# Designing a minibinder for a ubiquitin-like protease domain

The target is a protein from the legume tribe Fabeae that contains a ubiquitin-like protease family domain. The sequence shown may be just one domain of it. The site in question spans helices, strands and nearby loops.

Target sequence: MLLQELGVGVIHTYIRFLYDNFMRGNDQLSNRFRFVSSSLVNKALICREPDSCREYLVKRFMASSTNNLYLWPYNSGCHWLLLAIDPLKEVVYFLNSIDGEWTNYPDMKQLVDTSIKVFRSQRQARVPRTKSSNITWIKVQCPL

Starting binder, 66 residues: QSLFSYIREYIRGHWAESKGSPDDDDRERRFRRFERLFESLSRLPGDDDEDVTAILFLLYFFLLFI

Backbone model:
């Protein structure tokens, strides 16, 4: 159906609706959530311009002085999934409606991992713990 | 009333209304799937804020329809 083929514009409009109706004027929510643009970082751009995608994400992470959860709707080419990224804790929550985990989306996984690691480096001259350098990915159990 | 409380009451009310219907199995299965999703989102490590859970729920649920 044509509505099922709606793109990033519909998602951004819905995100604006959520912000305007539930988050604006609520400092707790507006200080907790940030959104990653699905038009500025997507599967095609990760393939063609990975450095630009990384620079965008790092800039987004650096722009906040608080612990934020960054919400990124990602189109796999066949469906939408959601990442909730906590760059300070170095944790990624993975919400997918079909079978499979982040290993099915390696370019996306590599982009997020690399961006968090660059953010780690720019945030402090020295990493407090060098032994656990990998980013933690958590599958959110969604029986849908 | 908070957004989280509104969503939680809606889910509970829908369950109560669907009880005893002849086509209950399919509706009940879908309803329990929504309820489990909401509970899973409320258990994200390091985040006890109910309104955070509600925003995640609303966004992810929307993505399932597109």
């Amino acid at each position: 159906m044509l509505l099922q083929e709606l793109g990033v514009g519909v998602i951004h409009t819905y995100i604006r609706f959520l912000y305007d109706n539930f988050m604006r004027g609520n400092d707790q929510l507006s200080n907790r959530f940030r959104f990653v643009s699905s038009s500025l970082v997507n599967k095609a751009l990760i393939c063609r311009e990975p450095d630009s995608c990384r620079e965008y994400l790092v800039k987004r992470f650096m722009a906040s002085s608080t612990n934020n959860l960054y919400l990124w709707p990602y189109n796999s080419g066949c469906h939408w999934l959601l990442l909730a990224i906590d760059p300070l804790k170095e944790v990624v929550y993975f919400l997918n409606s079909i079978d499979g985990e982040w290993t099915n989306y390696p370019d996306m996984k590599q982009l997020v991992d690399t961006s968090i690691k660059v953010f780690r480096s720019q945030r402090q001259a020295r990493v407090p713990r060098t032994k656990s350098s990998n980013i933690t990915w958590i599958k959110v159990q969604c029986p849908l | 009333q908070s957004l989280f409380s509104y969503i939680r009451e809606y889910i509970r009310g829908h369950w109560a209304e669907s009880k005893g219907s002849p086509d209950d199995d399919d509706r009940e299965r879908r309803f329990r799937r929504f309820e489990r999703l909401f509970e899973s989102l409320s258990r994200l490590p390091g985040d006890d804020d109910e309104d955070v859970t509600a925003i995640l729920f609303l966004l992810y649920f929307f993505l399932l329809f597109i």

Every structure here is computed, and every verdict on binding comes from a predicted interface rather than a measurement. The starting binder, which cannot be placed reliably on the target, is the first running best. Each design makes its changes to the running best and is compared with it.

## R36T+D49R

Would swapping the running best for the R36T+D49R design improve predicted binding?

Result: No, it is a setback. The changes remove a positive charge from the binder's second helix and reverse a negative one in the following loop. Neither version finds a dependable position on the target, so no contacts explain the decline.

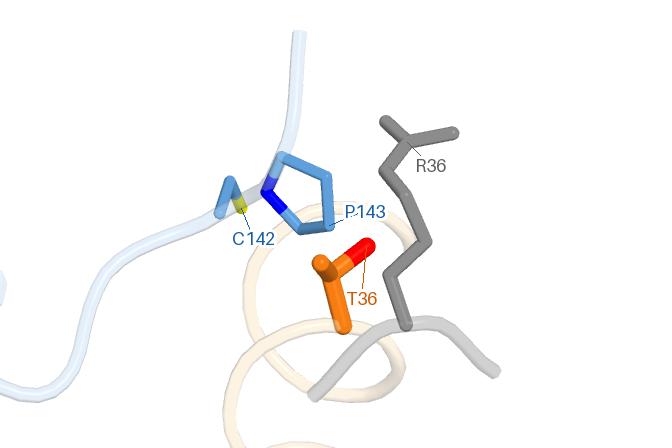
R36T near the target's Cys142 and Pro143, with the old side chain gray, the new one orange and target residues blue. In every panel, a dashed line is a polar contact in that particular model; some don't hold up in repeat predictions, and the text doesn't count them.

## D48L

Should I expect D48L to boost binding?

Result: Yes, a large boost is predicted, and this design becomes the running best. With aspartate at this loop position, the binder has no reliable placement. With leucine it docks, and its Leu48 rests against the target's Tyr93. A hydrocarbon side chain probably suits that aromatic surface better than a carboxylate, which is costly to take out of water.

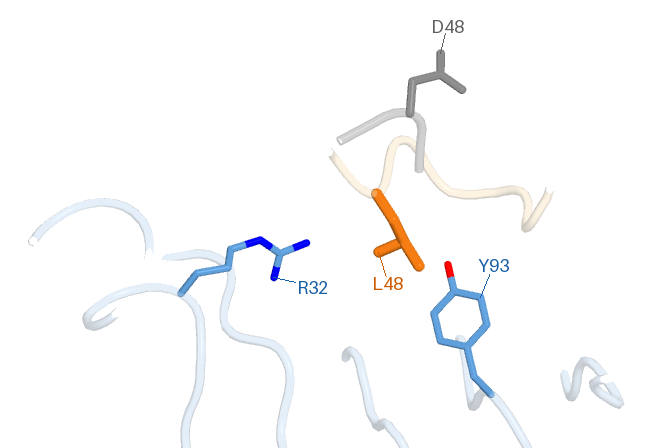
D48L with the target's Arg32 and Tyr93, the old binder laid onto the new pose.

## Y60D+F62M

Is Y60D+F62M bad news for predicted binding?

Result: Yes, very bad news. In the running best, the third helix sets Tyr60 against the target's Leu82, Leu95 and Asn96, with a hydrogen bond to the Asn96 backbone. The binder's Phe62 covers the target's Val10, Ile11 and Tyr14. After the changes, the docking is no longer dependable. A charge among leucines seems the harsher substitution, but the loss of either ring could contribute.

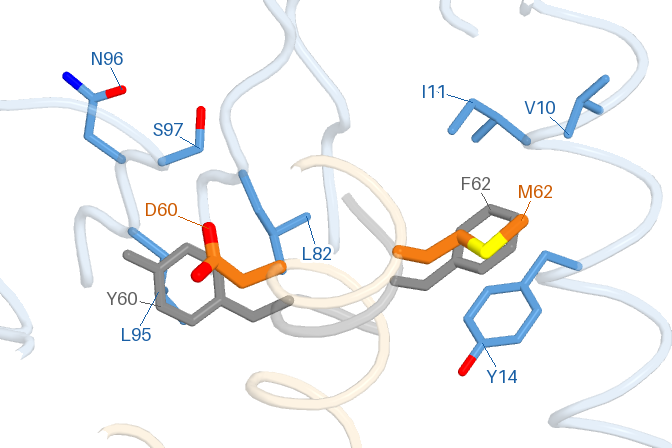
Y60D+F62M among the target's Val10, Ile11, Tyr14, Leu82, Leu95, Asn96 and Ser97.

## Y60V+L64G+I66L

Is the Y60V+L64G+I66L version predicted to bind better than the running best?

Result: No, it is a poorer binder in the model. The binder's Val60 still meets the target's Leu82 and Leu95 but cannot make the tyrosine's hydrogen bond. Gly64 only grazes the target's Ser97, whereas leucine lay against both Ser97 and Cys142. At the binder's tip, Leu66 keeps the target's Ile11 and Trp80 and adds Val10 and Tyr14. The lost bulk, along with glycine's tendency to loosen helices, may outweigh that gain.

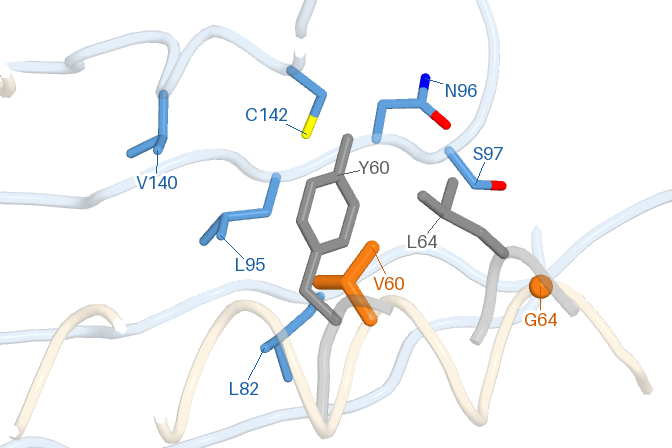
Y60V+L64G near the target's Leu82, Leu95, Asn96, Ser97 and Cys142.

## L44D

Would trading the running best for the L44D design improve predicted binding?

Result: No, it is a major setback. The binder's loop residue Leu44 lies against the target's Tyr93 and Val140, and with aspartate the binder cannot be placed with confidence. This version of the loop seems to depend on that nonpolar contact.

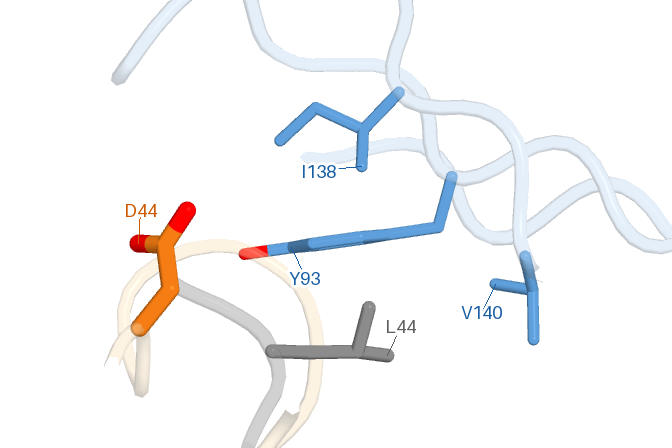
L44D laid onto the earlier design's pose, by the target's Tyr93, Ile138 and Val140.

## L37A+V52E

Is L37A+V52E likely to boost binding?

Result: Yes, a boost is predicted, and both changes are carried forward. In the third helix, Glu52 keeps valine's contacts with the target's Arg32 and Phe33 and adds a salt bridge to Arg32. In the second, Ala37 only brushes the target's Pro143, which leucine sat against. The charge pair is a plausible source of the gain, though neither change is tested alone.

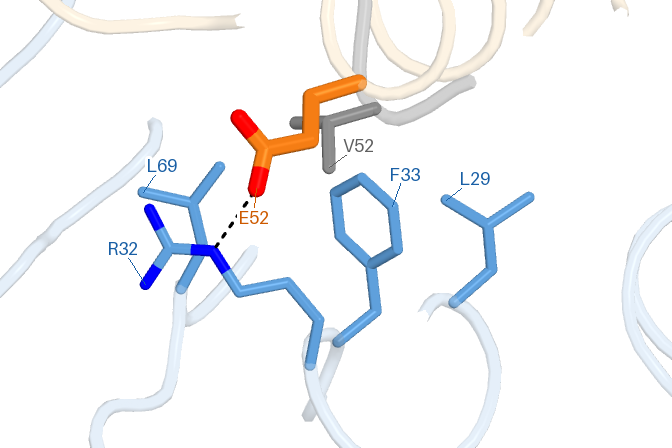
V52E with the target's Leu29, Arg32, Phe33 and Leu69.

## I7V+S18R+L44D

Does I7V+S18R+L44D spell bad news for the binder?

Result: Yes, predicted binding falls steeply and the placement becomes unreliable. Beforehand, Ile7 in the first helix touches the target's Phe22, while the binder's Ser18 and Leu44 have no lasting target contact. The shorter valine may give up Phe22, but the old contacts cannot show which change is responsible.

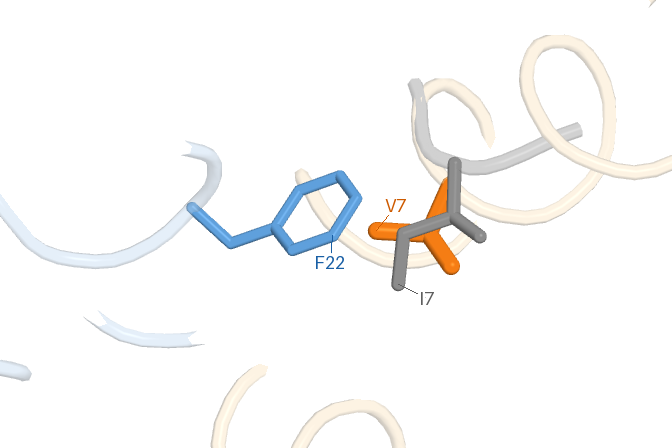
I7V beside the target's Phe22.

## L41A+L56V

Does the L41A+L56V version bind better than the running best in the model?

Result: No, it is predicted to be poorer. The binder's loop gives up only a faint touch on the target's Gln141 when Leu41 becomes alanine. In the third helix, Leu56 meets the target's Leu82, whereas Val56 meets Phe33 and Leu95. The binder's Tyr10 also loses its hydrogen bond to the target's Asn21. Valine, shorter and less suited to helices, may seat the binder less well.

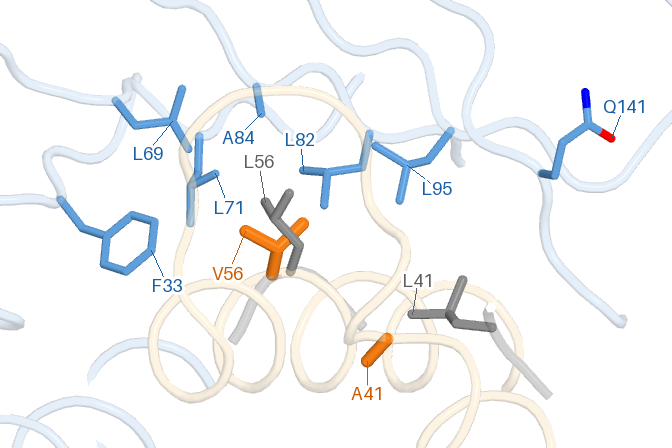
L41A+L56V with the target's Phe33, Leu71, Leu82, Leu95 and Gln141.

## L41A+I66N

Would replacing the running best with L41A+I66N improve predicted binding?

Result: Yes, it is an improvement, and both changes stay. The binder's Ala41 again makes no lasting contact, and its Asn66 only skims the target's Tyr14, where isoleucine met Ile11 and Trp80. These losses do not explain a gain. It may come from a shift elsewhere, as the binder's Leu44, Ile55 and Tyr60 pick up the target's Val140, Leu18 and Leu81, respectively.

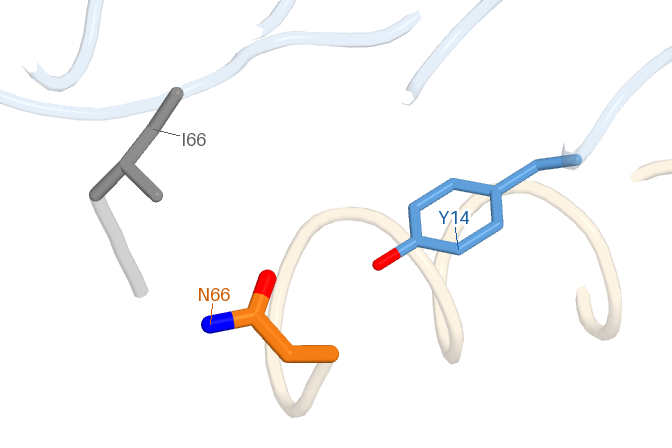
I66N by the target's Tyr14, the old binder laid onto the new pose.

## Y6R+D47G

Should I expect a boost from Y6R+D47G?

Result: No, expect essentially no change in predicted binding, so the running best stands. In the first helix, Arg6 keeps tyrosine's contact with the target's Phe22 and adds a hydrogen bond to the Asn21 backbone. In the loop, Gly47 forfeits aspartate's salt bridge to the target's Lys89, and backbone bonding to the target's Tyr93 passes to the binder's Pro45 and Gly46. Gains and losses may cancel.

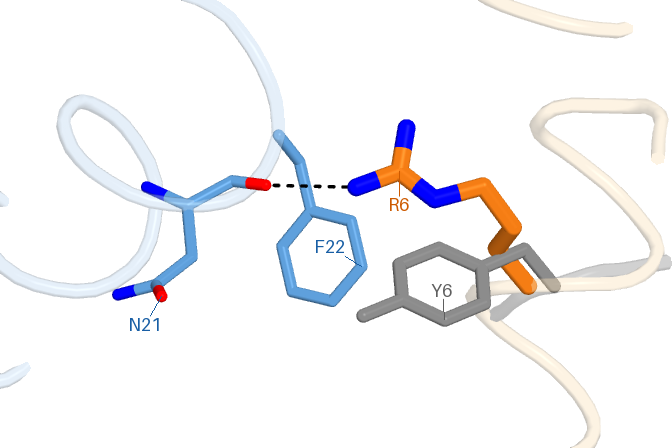
Y6R with the target's Asn21 and Phe22.

## I7V+L58A

May I ask whether I7V+L58A is bad news for binding?

Result: Yes, the prediction is much worse. The binder's Ile7 and Leu58 converge on the target's Phe22 from the first and third helices. Both replacements lose it, although Ala58 still touches the target's Leu18. Shortening the two together probably leaves this hydrophobic patch poorly covered.

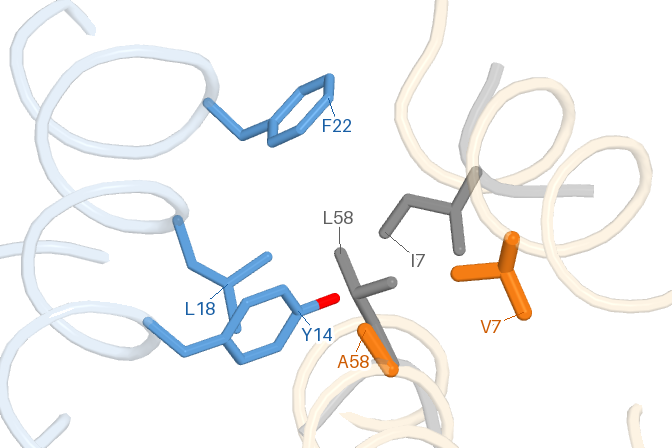
I7V+L58A near the target's Tyr14, Leu18 and Phe22.

## F34Y+L44Q+L56R

Is the F34Y+L44Q+L56R version a better binder than the running best?

Result: No, it is predicted to be far poorer, with no dependable docking. All three changes add polarity at nonpolar contacts: the binder's Phe34 lies on the target's Cys142 and Leu144, its Leu44 on Val140, and its Leu56 on Leu71 and Ala84. Burying arginine in that last hydrophobic patch looks especially costly, though it is not tested alone.

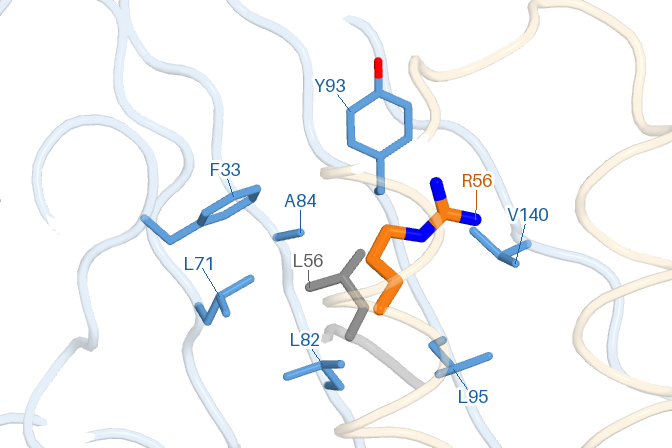
L56R among the target's Phe33, Leu71, Leu82, Ala84, Tyr93, Leu95 and Val140.

## Y6R+L44D+D47G

Would moving from the running best to Y6R+L44D+D47G improve predicted binding?

Result: Yes, it is an improvement, and all three changes are kept. The binder's Arg6 again bonds to the backbone of the target's Asn21. Its Gly47 gives up the salt bridge to the target's Lys89, and its Gly46 bonds to Tyr93. The binder's Asp44 loses leucine's contact with the target's Val140 and finds no steady partner.

Since Y6R+D47G alone is neutral, L44D appears to supply the gain here, despite its earlier cost. The contacts do not say why; perhaps the added glycine lets the loop leave the charge in water.

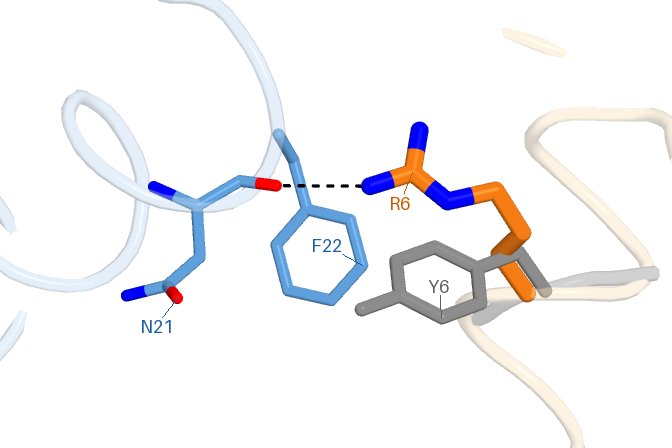
Y6R beside the target's Asn21 and Phe22.

## P45M

Can I expect P45M to boost binding?

Result: No, a decline is predicted. The binder's Pro45 has no steady contact, while Met45 reaches the target's Tyr93 and Val140. However, hydrogen bonds from the binder's Gly46 to the target's Tyr93 and from its Arg33 to the target's Leu144 disappear, even as new ones form to Gln141. Proline's rigidity may hold the loop in a more useful shape.

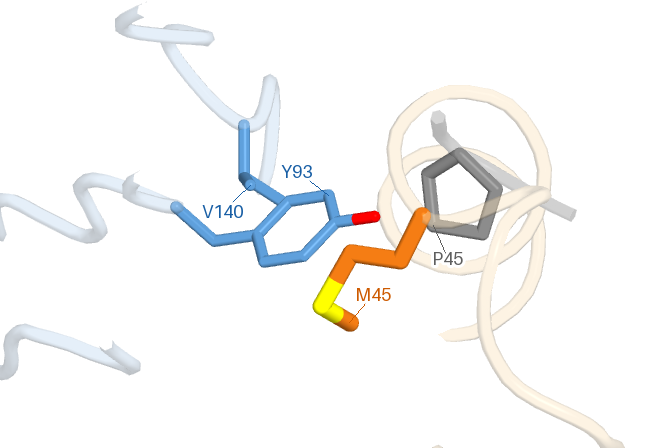
P45M with the target's Tyr93 and Val140.

## L56F

Is L56F bad news for predicted binding?

Result: No, it is neither good nor bad, and leucine stays. The binder's Phe56 keeps the target's Leu71, Leu82, Ala84 and Leu95, loses Phe33, and adds Leu83, Tyr93 and Val140. Meanwhile, the binder's Phe34 and Phe65 leave the target's Leu144. The patch seems to accept a larger nonpolar group, at a price elsewhere.

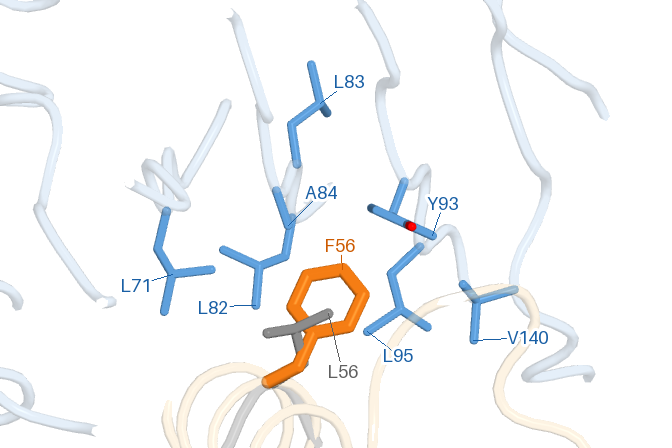
L56F among the target's Leu71, Leu82, Leu83, Ala84, Tyr93, Leu95 and Val140.

## P45M+L48F

Is the P45M+L48F version expected to bind better than the running best?

Result: No, it is far poorer in the model. The binder's Met45 again gains the target's Tyr93 and Val140, and its Phe48 adds the target's Leu69 to leucine's contact with Tyr93. The binder's Gly46 again loses its hydrogen bond. The drop exceeds that of P45M alone, suggesting that phenylalanine adds a cost, perhaps by crowding the loop.

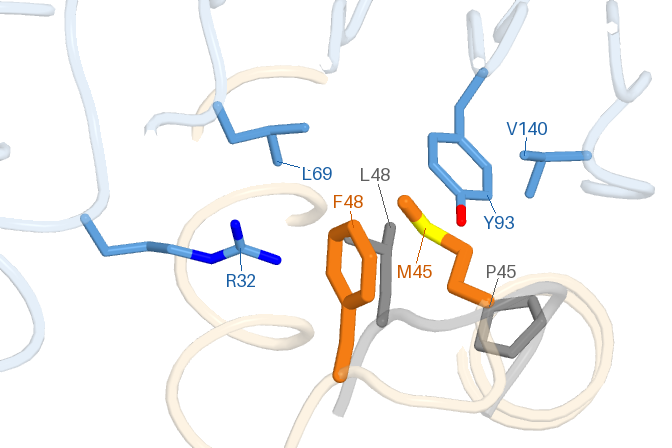
P45M+L48F with the target's Arg32, Leu69, Tyr93 and Val140.

## The overall best design

The best design carries Y6R+L37A+L41A+L44D+D47G+D48L+V52E+I66N. It docks confidently in the model and is predicted to bind far better than the start.

Final sequence: QSLFSRIREYIRGHWAESKGSPDDDDRERRFRRFERAFESASRDPGGLDEDETAILFLLYFFLLFN

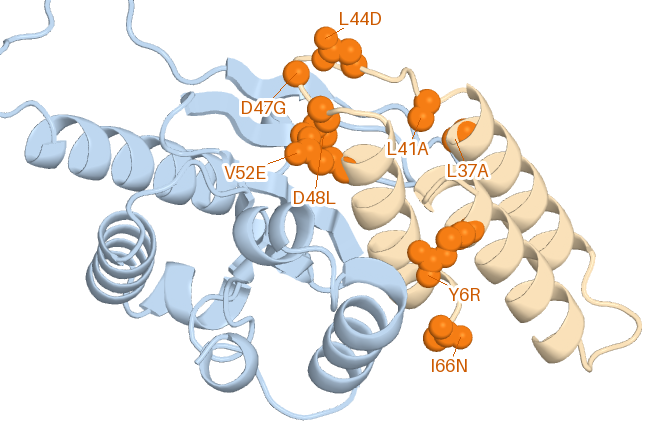
The final complex, with the target pale blue, the binder pale orange and side chains that differ from the start as orange spheres.

## What does this target want from a binder?

The predictions favor a largely hydrophobic third helix. Binder position 56 suits leucine or phenylalanine against the target's Leu71, Leu82 and Leu95. The binder's Tyr60 combines a broad ring contact with hydrogen bonds to the backbone of the target's Trp80 and Ser97. Its Ile7 and Leu58 cover the target's Phe22, its Phe62 meets Tyr14, and its Phe34 and Leu64 meet Leu144.

In the binder's loop, the clearest predicted gain comes from Leu48 against the target's Tyr93, and proline is preferred to methionine at position 45. The favored design also has polar partners in the binder's Glu52, paired with the target's Arg32, and its Arg6, bonded to Asn21, though neither is shown to help alone.

The predictions argue against shrinking or charging the main hydrophobic side chains, and against adding loop bulk just to gain contacts. Binder position 44 depends on its surroundings: aspartate is favored there only in the later design that also carries Arg6 and Gly47.